# Fitting a minibinder to a YdhG-like protein

The surface to be covered, on a YdhG-like domain-containing protein from Bacteroidota, was made mostly of strands and loops. One part offered aromatic rings and prolines for nonpolar packing, while another presented arginine, lysine and glutamate side chains. The binder was a 63-residue protein with two helices followed by a long loop.

Target sequence: MAKNKTQETDKSVYQFLDEFVDDEAKREDSKILINLMSDVSGYDAKMWGPSIVGFGSYHYVYESGREGDAPIIAFSPRKAAFSLYVFRGNKEESTLLPRLGKFKMEKGCIYVKKVADIDLNILSEILRNTIRLTLEQYPPRTDII

Starting binder sequence: MKKKLSIKEQIEAIDRIDELRMSLFEAGFSEKEISKIIGKEIAKLEDRIPFLPLLFPEYYPFN

Predicted starting complex, target first:
Amino acid sequence: MAKNKTQETDKSVYQFLDEFVDDEAKREDSKILINLMSDVSGYDAKMWGPSIVGFGSYHYVYESGREGDAPIIAFSPRKAAFSLYVFRGNKEESTLLPRLGKFKMEKGCIYVKKVADIDLNILSEILRNTIRLTLEQYPPRTDII
Amino acid sequence: MKKKLSIKEQIEAIDRIDELRMSLFEAGFSEKEISKIIGKEIAKLEDRIPFLPLLFPEYYPFN
């Protein structure tokens, strides 16, 4: 009732995987991504919408005045592939992409069929750069250093 | 409201968009044509699936 913030989030993610990711290999790959992204970001996994597993959050304000929240890094285990929300279009990340492995990329969205297709050390470098750049562009009021 | 999709229905709709996008690429449509078609399909879901801009960020400006 009053204390369900962290418990509800954790149960939501694993409940989502059990209920909607029915391929065992994709569930195991999802757990690998959760561990990696949690380790790199320092945040616990949290559900965003119907199928996004996100880590951290930032607040954006568009020039129109519209505002909202988004995860700093995230993935979605789609039927055909993992959608990785890990690229913000900076030049440093672009130099890492040739070393990442097998993936498809469309307008900054990275699609990976399975985790074994990519180098997780390279992915970790991309994640760290994206976290830094996101927080530089959308800083919290106080640094968490 | 009655327009709200269940989580399963939302996931199925998202998967159908992914499948349509792949089919259009395989059929040789240009990136501009695909973006226009897929953008219209995503727009049909705006009142029924929360978090569409996070699910399909390439069709929504964040900055």

At the outset, the binder's first helix ran from target Phe20 past Arg78 and Lys79 to Glu106, and its second helix touched target Lys107. Its loop lay across the target's Trp48, Pro50, Ile52 and Tyr85.

Each candidate carried mutations in the parent sequence, meaning the best binder up to that point. All structures and binding changes described here were predicted by computation, and none was observed experimentally.

## Candidate 1

With aspartate in place of Ile7 and glutamine in place of Glu58, the predicted interaction was essentially undisturbed. Ile7, on the first helix, had rested against target Phe20 and Pro50, whereas aspartate only grazed Phe20. In the loop, glutamine lost contact with target Cys109 but kept the hydrogen bond to target Tyr111, which requires no charge. The parent sequence stayed.

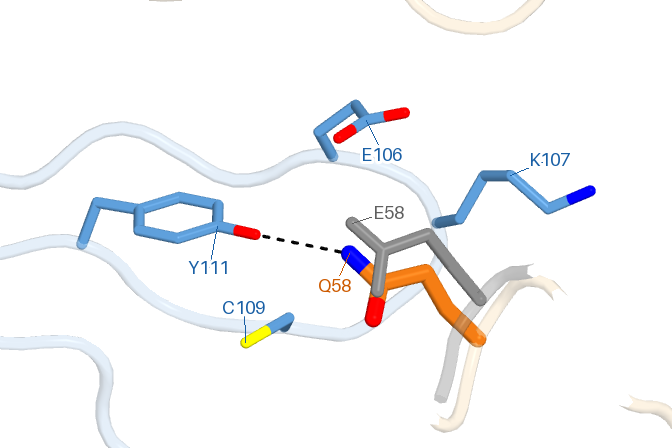
Glutamine in place of Glu58 near target Lys107, Cys109 and Tyr111, with the old side chain gray, the new one orange and target residues blue. Each close-up shows one of several predicted models, with close polar atoms joined by dashes; the text follows the consensus of the predictions, so the two can differ.

## Candidate 2

Tyrosine in place of Ile7 and valine in place of Ile11 left the binder about as potent as the parent sequence, by prediction. Both isoleucines had leaned on target Phe20. The tyrosine hardly reached it and the shorter valine held no lasting contact, suggesting that this packing contributed little here. Neither mutation was kept.

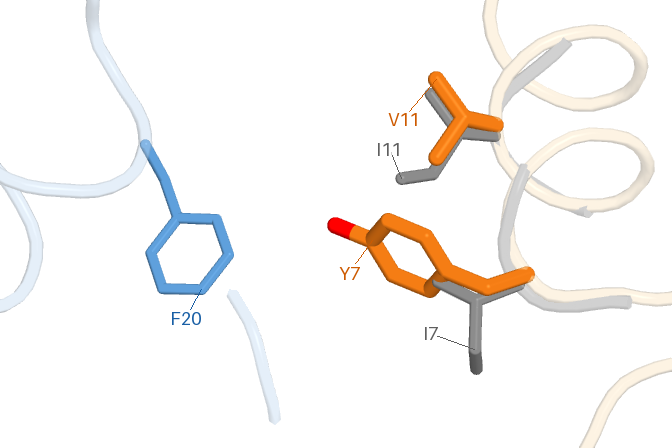
Tyrosine in place of Ile7 and valine in place of Ile11 near target Phe20, with the old binder overlaid on the new pose.

## Candidate 3

Versus the parent sequence, the variant with tyrosine in place of Leu55 and glutamine in place of Glu58 was predicted to be the stronger binder. Tyrosine preserved the loop's packing against target Pro50 and Ile52 and added a hydrogen bond to the backbone of target Ser51, something a leucine side chain cannot do. A backbone bond to target Arg78 was lost, while Gln58 again held target Tyr111. The tyrosine's added bond may have helped, though it was not tested alone. Both mutations entered the parent sequence.

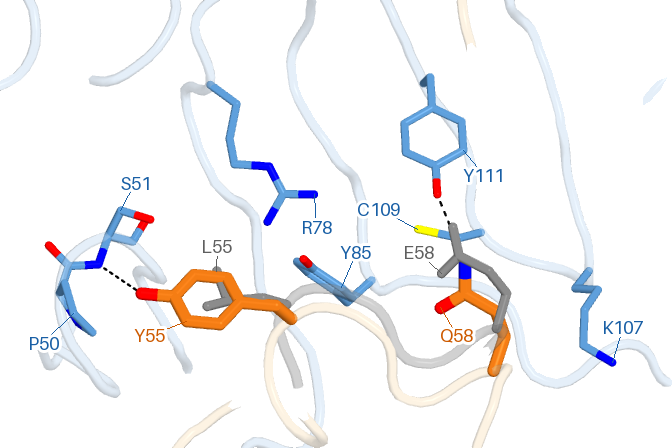
Tyrosine in place of Leu55 and glutamine in place of Glu58, with target Pro50, Ser51, Tyr85 and Tyr111.

## Candidate 4

Applied to this binder, tyrosines in place of Asp18 and Phe25 were predicted to be highly detrimental to binding. On the first helix, Asp18 had formed a salt bridge with target Arg78. Tyr18 instead lay against that arginine and hydrogen-bonded to target Tyr85, while Tyr25 traded packing on target Lys104 and Glu106 for a bond to the Met105 backbone. The new bonds apparently could not replace the charge pairing and packing, and the candidate was dropped.

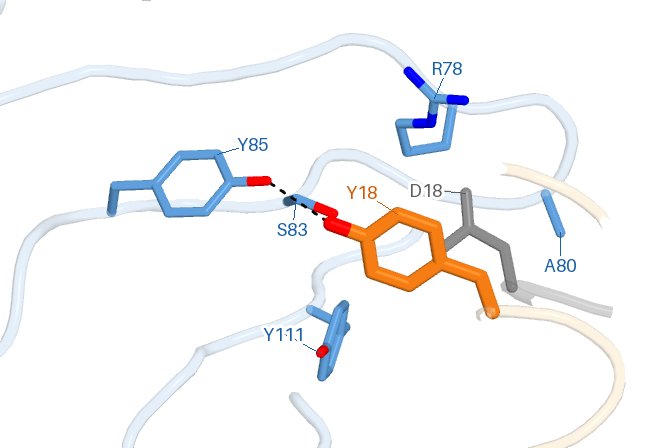
Tyrosine in place of Asp18, with target Arg78, Tyr85 and Tyr111.

## Candidate 5

When tyrosine in place of Ile14 and asparagine in place of Arg21 were assessed, the modelled binder fell far short of the parent sequence and was discarded. Ile14 had contacted target Arg78, and Arg21 had made a salt bridge to target Glu106 and a hydrogen bond to target Tyr111. The variant could not be placed reliably, so its contacts offered no explanation.

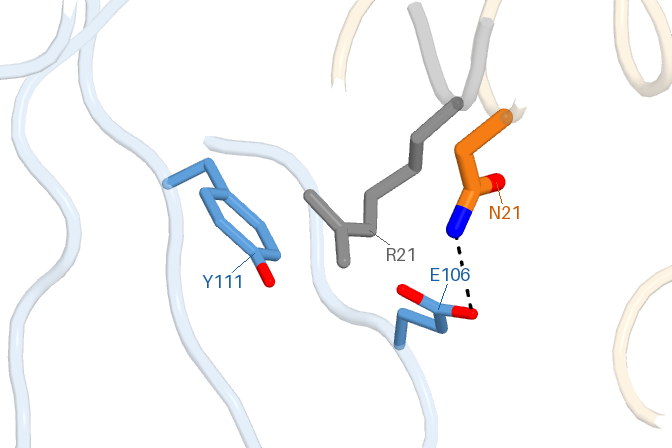
Asparagine in place of Arg21, with target Glu106 and Tyr111.

## Candidate 6

Owing to tryptophan in place of Pro53 and glutamine in place of Pro57, the predicted interaction was reinforced. Pro53 had only brushed target Tyr62, but the broad tryptophan ring settled against target Tyr60 and Ala70. Gln57 largely gave up the proline's contact with target Tyr85. The binder also shifted, restoring first-helix contacts with target Phe20, Pro50 and Lys79. Either added nonpolar burial or a loop freed of two prolines could explain the gain. Both mutations were carried forward.

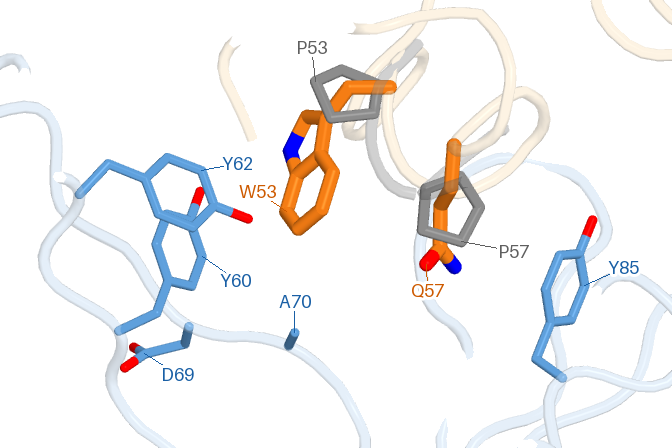
Tryptophan in place of Pro53 and glutamine in place of Pro57, with target Tyr60, Tyr62, Ala70 and Tyr85.

## Candidate 7

Serine in place of Tyr55 and glutamate in place of Gln58 were expected to render the binder far less potent. In the parent sequence, Tyr55 covered target Pro50, Ser51 and Ile52 and hydrogen-bonded to the target backbone at Trp48, Ser51 and Ile52. Serine kept only the bonds made by its own backbone, presumably being too short for the rest. Glu58 reproduced the glutamine's contacts. The pair was rejected.

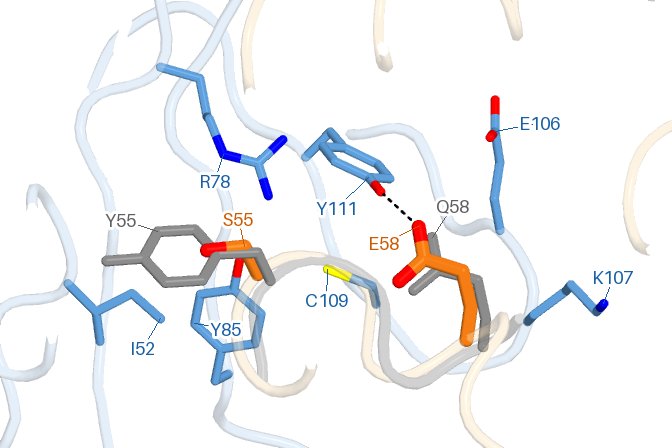
Serine in place of Tyr55 and glutamate in place of Gln58, with target Ile52, Arg78, Tyr85 and Tyr111.

## Candidate 8

Against the parent sequence, the variant with tryptophan in place of Ile11 and phenylalanine in place of Arg21 was computed to be much the weaker binder. Trp11 stayed on target Phe20 but exchanged target Pro50 for Lys79, and binder Asp15 lost its bond to that lysine's backbone. Phe21 could not maintain the salt bridge to target Glu106. Two bulky rings may have unsettled the first helix, and neither was retained.

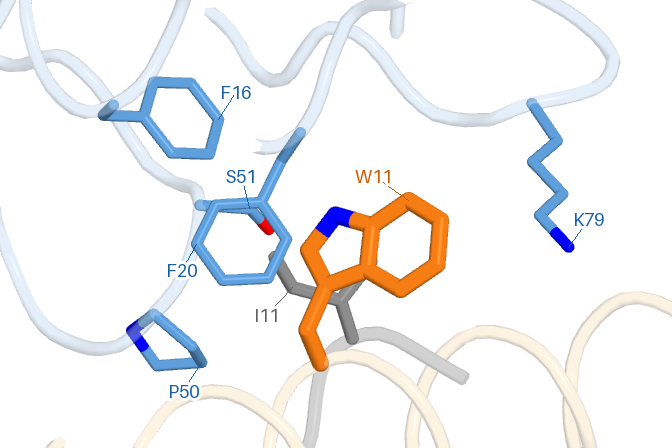
Tryptophan in place of Ile11, with target Phe20, Pro50 and Lys79.

## Candidate 9

Glutamine in place of Glu19 and valine in place of Leu54 were predicted to be roughly neutral for binding. Gln19 gave up a salt bridge to target Lys79, which therefore looked dispensable. In the loop, valine remained on target Ala70 and Pro71 and touched target Ile52 instead of Trp48, suggesting that this patch accepted either aliphatic side chain. The parent sequence was unchanged.

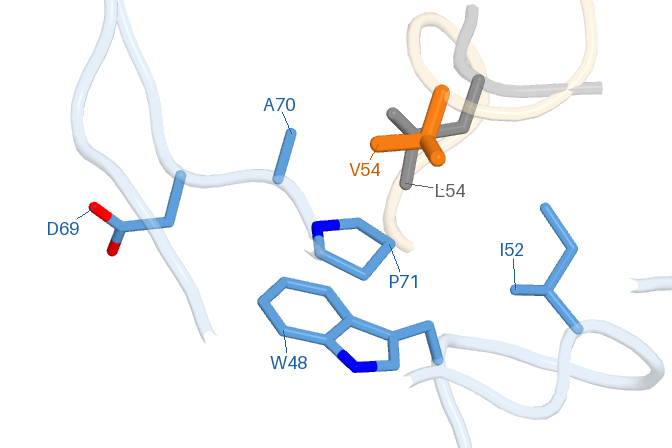
Valine in place of Leu54, with target Trp48, Ile52, Ala70 and Pro71.

## Candidate 10

Assessed with arginine in place of Asp15 and isoleucine in place of Phe51, the binder greatly underperformed the parent sequence in the prediction. Asp15 had hydrogen-bonded to the backbone of target Lys79, and Phe51 had rested on target Trp48. No dependable pose emerged, so repulsion between arginine and lysine, or the loss of aromatic packing, remained conjecture. The candidate was set aside.

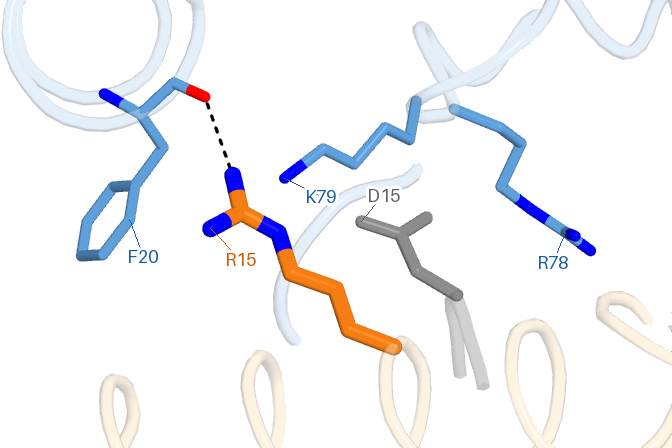
Arginine in place of Asp15, with target Phe20, Arg78 and Lys79.

## Candidate 11

With isoleucine in place of Tyr55 and leucine in place of Phe56, the modelled interaction was severely undermined. Isoleucine still met target Pro50 and Ile52 but had no hydroxyl to bond with the nearby target backbone. Binder position 56 only skimmed target Arg78, before and after. Nonpolar packing alone may be insufficient at position 55, although the second mutation could also have hurt. Both were dropped.

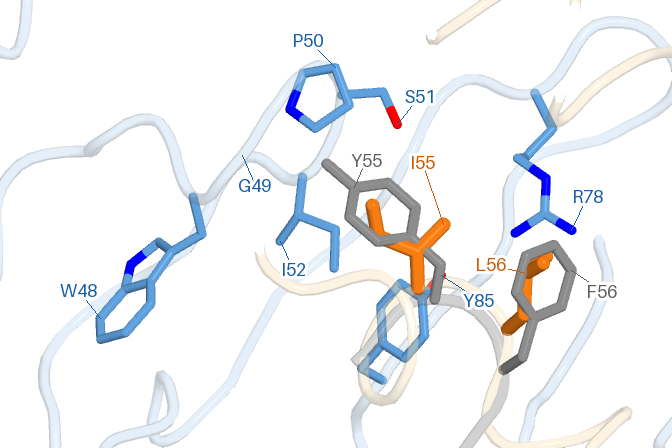
Isoleucine in place of Tyr55 and leucine in place of Phe56, with target Trp48, Pro50, Ser51, Ile52 and Arg78.

## Candidate 12

Leucines in place of Lys8 and Asp15 were predicted to make the binder far less potent than the parent sequence. Lys8 had scarcely met target Phe20, whereas Asp15 had engaged target Lys79 through a hydrogen bond that leucine's side chain cannot form. The variant's placement was too uncertain to reveal a cause, and it went no further.

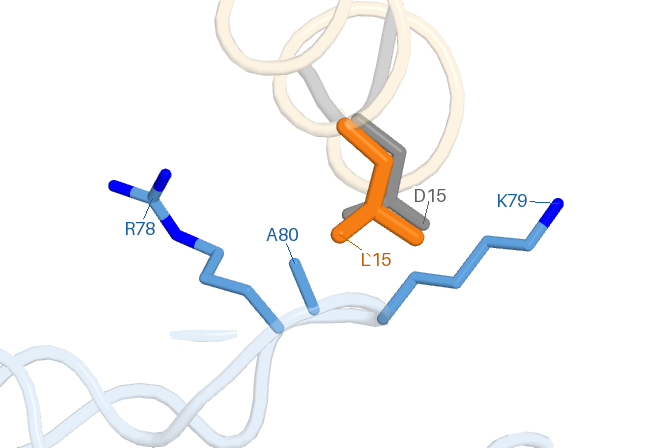
Leucine in place of Asp15 near target Arg78, Lys79 and Ala80, with the variant overlaid on the earlier pose.

## Candidate 13

Compared with the parent sequence, the variant with aspartate in place of Glu31 and leucine in place of the binder's Pro50 was a far weaker predicted binder. Asp31, on the second helix, gained a salt bridge to target Lys107, and Leu50 reached target Trp48, where the old residues had made only glancing contacts. However, the binder moved, losing the links from its Glu19, Met22 and Ser35 to target Lys79, Ala80 and Lys107, respectively. Local gains may have cost the overall fit, and the parent sequence stood.

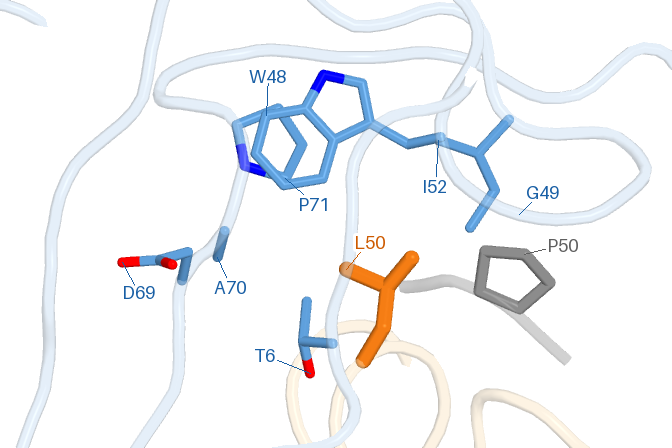
Leucine in place of binder Pro50 near target Trp48 and Gly49, with the old binder overlaid on the new pose.

## Candidate 14

Glycine in place of Asp47 and asparagine in place of Phe51 were predicted to be very harmful to binding. Asn51 exchanged the ring's packing on target Trp48 for a hydrogen bond to the backbone of target Gly49, plausibly a poor trade beside a large aromatic surface. Binder position 47 had no stable target contact in either form, but glycine could have loosened the second helix. Neither mutation was kept.

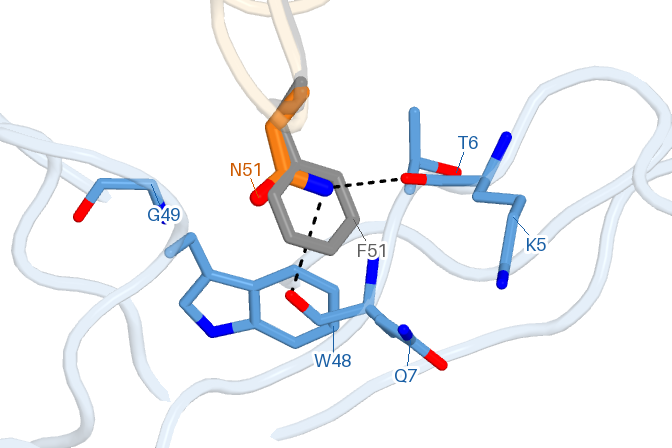
Asparagine in place of Phe51, with target Trp48 and Gly49.

## Candidate 15

When isoleucine in place of Arg21 and glutamate in place of Ser23 were assessed, the modelled binder performed much like the parent sequence, which was retained. Ile21 lost the salt bridge to target Glu106, and binder position 23 remained without a steady partner. That bridge thus seemed inessential, and its loss alone was unlikely to explain candidates 5 and 8.

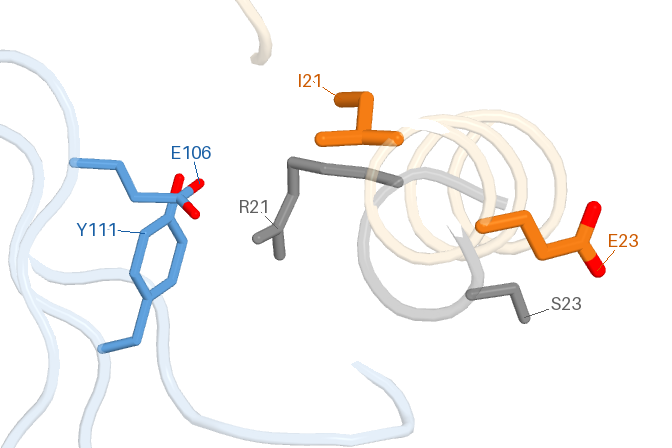
Isoleucine in place of Arg21 and glutamate in place of Ser23, with target Glu106 and Tyr111.

## Candidate 16

Due to lysine in place of Phe25 and leucine in place of Ile42, the computed interaction was strengthened. Phe25 had no persistent target contact in the parent sequence, whereas the long, positive lysine lay against target Glu106 and formed a salt bridge. Position 42, on the binder's second helix, engaged the target in neither form. Charge pairing was a plausible explanation, though an indirect effect of leucine could not be excluded. Both mutations joined the parent sequence.

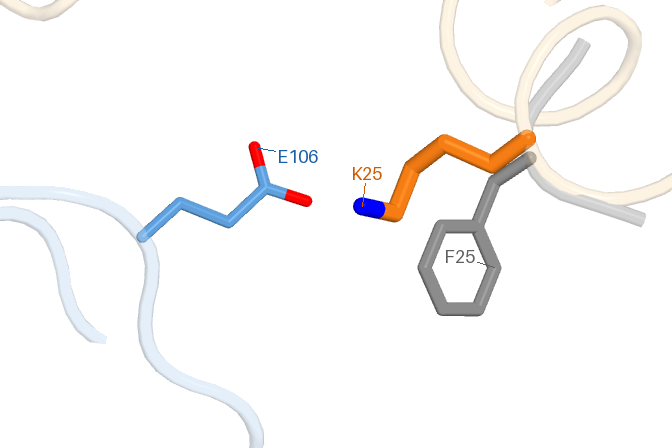
Lysine in place of Phe25, with target Glu106.

## Candidate 17

Asparagine in place of Tyr55 and proline in place of Gln58 were expected to leave the binder less potent than the parent sequence. Asn55 still touched target Ile52 but lost the tyrosine's side-chain hydrogen bonds and its cover of target Pro50 and Ser51. Pro58 sat against target Lys107 and Cys109 without bonding to Tyr111. Either loss could have mattered, and the pair was not adopted.

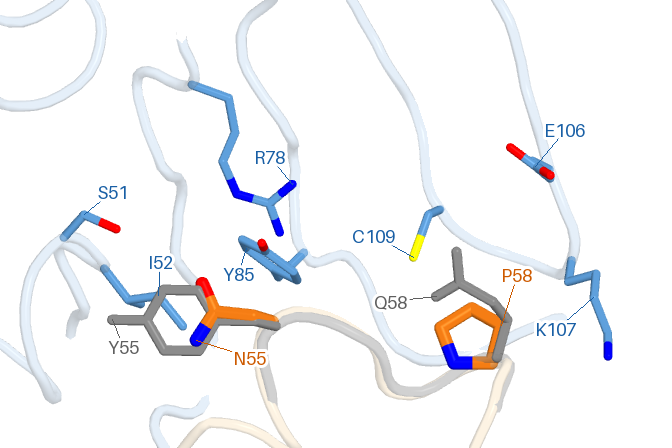
Asparagine in place of Tyr55 and proline in place of Gln58, with target Ser51, Ile52, Lys107 and Cys109.

## The resulting design and what the target favors

The best design overall was candidate 16: MKKKLSIKEQIEAIDRIDELRMSLKEAGFSEKEISKIIGKELAKLEDRIPFLWLYFQQYYPFN

It combined Tyr55 and Gln58, Trp53 and Gln57, and Lys25 and Leu42. It was predicted to bind far better than the starting design, and its interface was modelled with confidence.

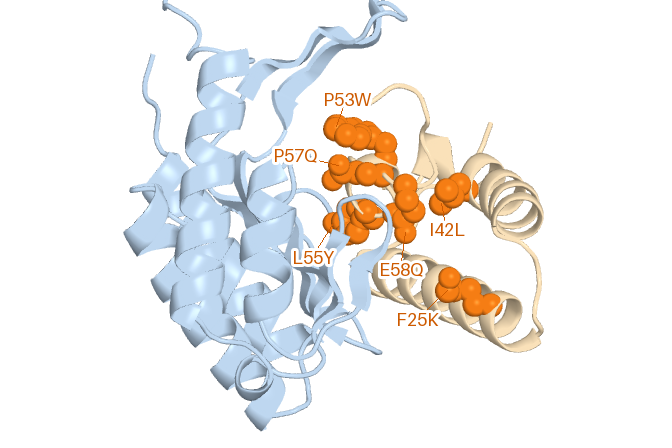
The final complex, with the target pale blue, the binder pale orange and side chains that differ from the start as orange spheres.

Because mutations came in pairs, preferences at single positions remain inferences. In the binder's loop, the predictions favored tyrosine at 55, with a ring to cover target Pro50 and Ile52 and a hydroxyl to reach the adjacent backbone. They also favored aromatic residues at 51 and 53, facing target Trp48 and Tyr60, an aliphatic residue at 54, and a hydrogen-bonding partner for target Tyr111 at 58. Along the first helix they favored complementary charges: aspartates at 15 and 18 beside target Lys79 and Arg78, and lysine at 25 beside target Glu106. Binder positions 7 and 19 appeared more forgiving.

The predictions argued against replacing those aspartates, shrinking binder Tyr55 or Phe51, crowding the first helix with large rings at 11, 14 or 18, and gaining a local contact at the expense of the wider fit.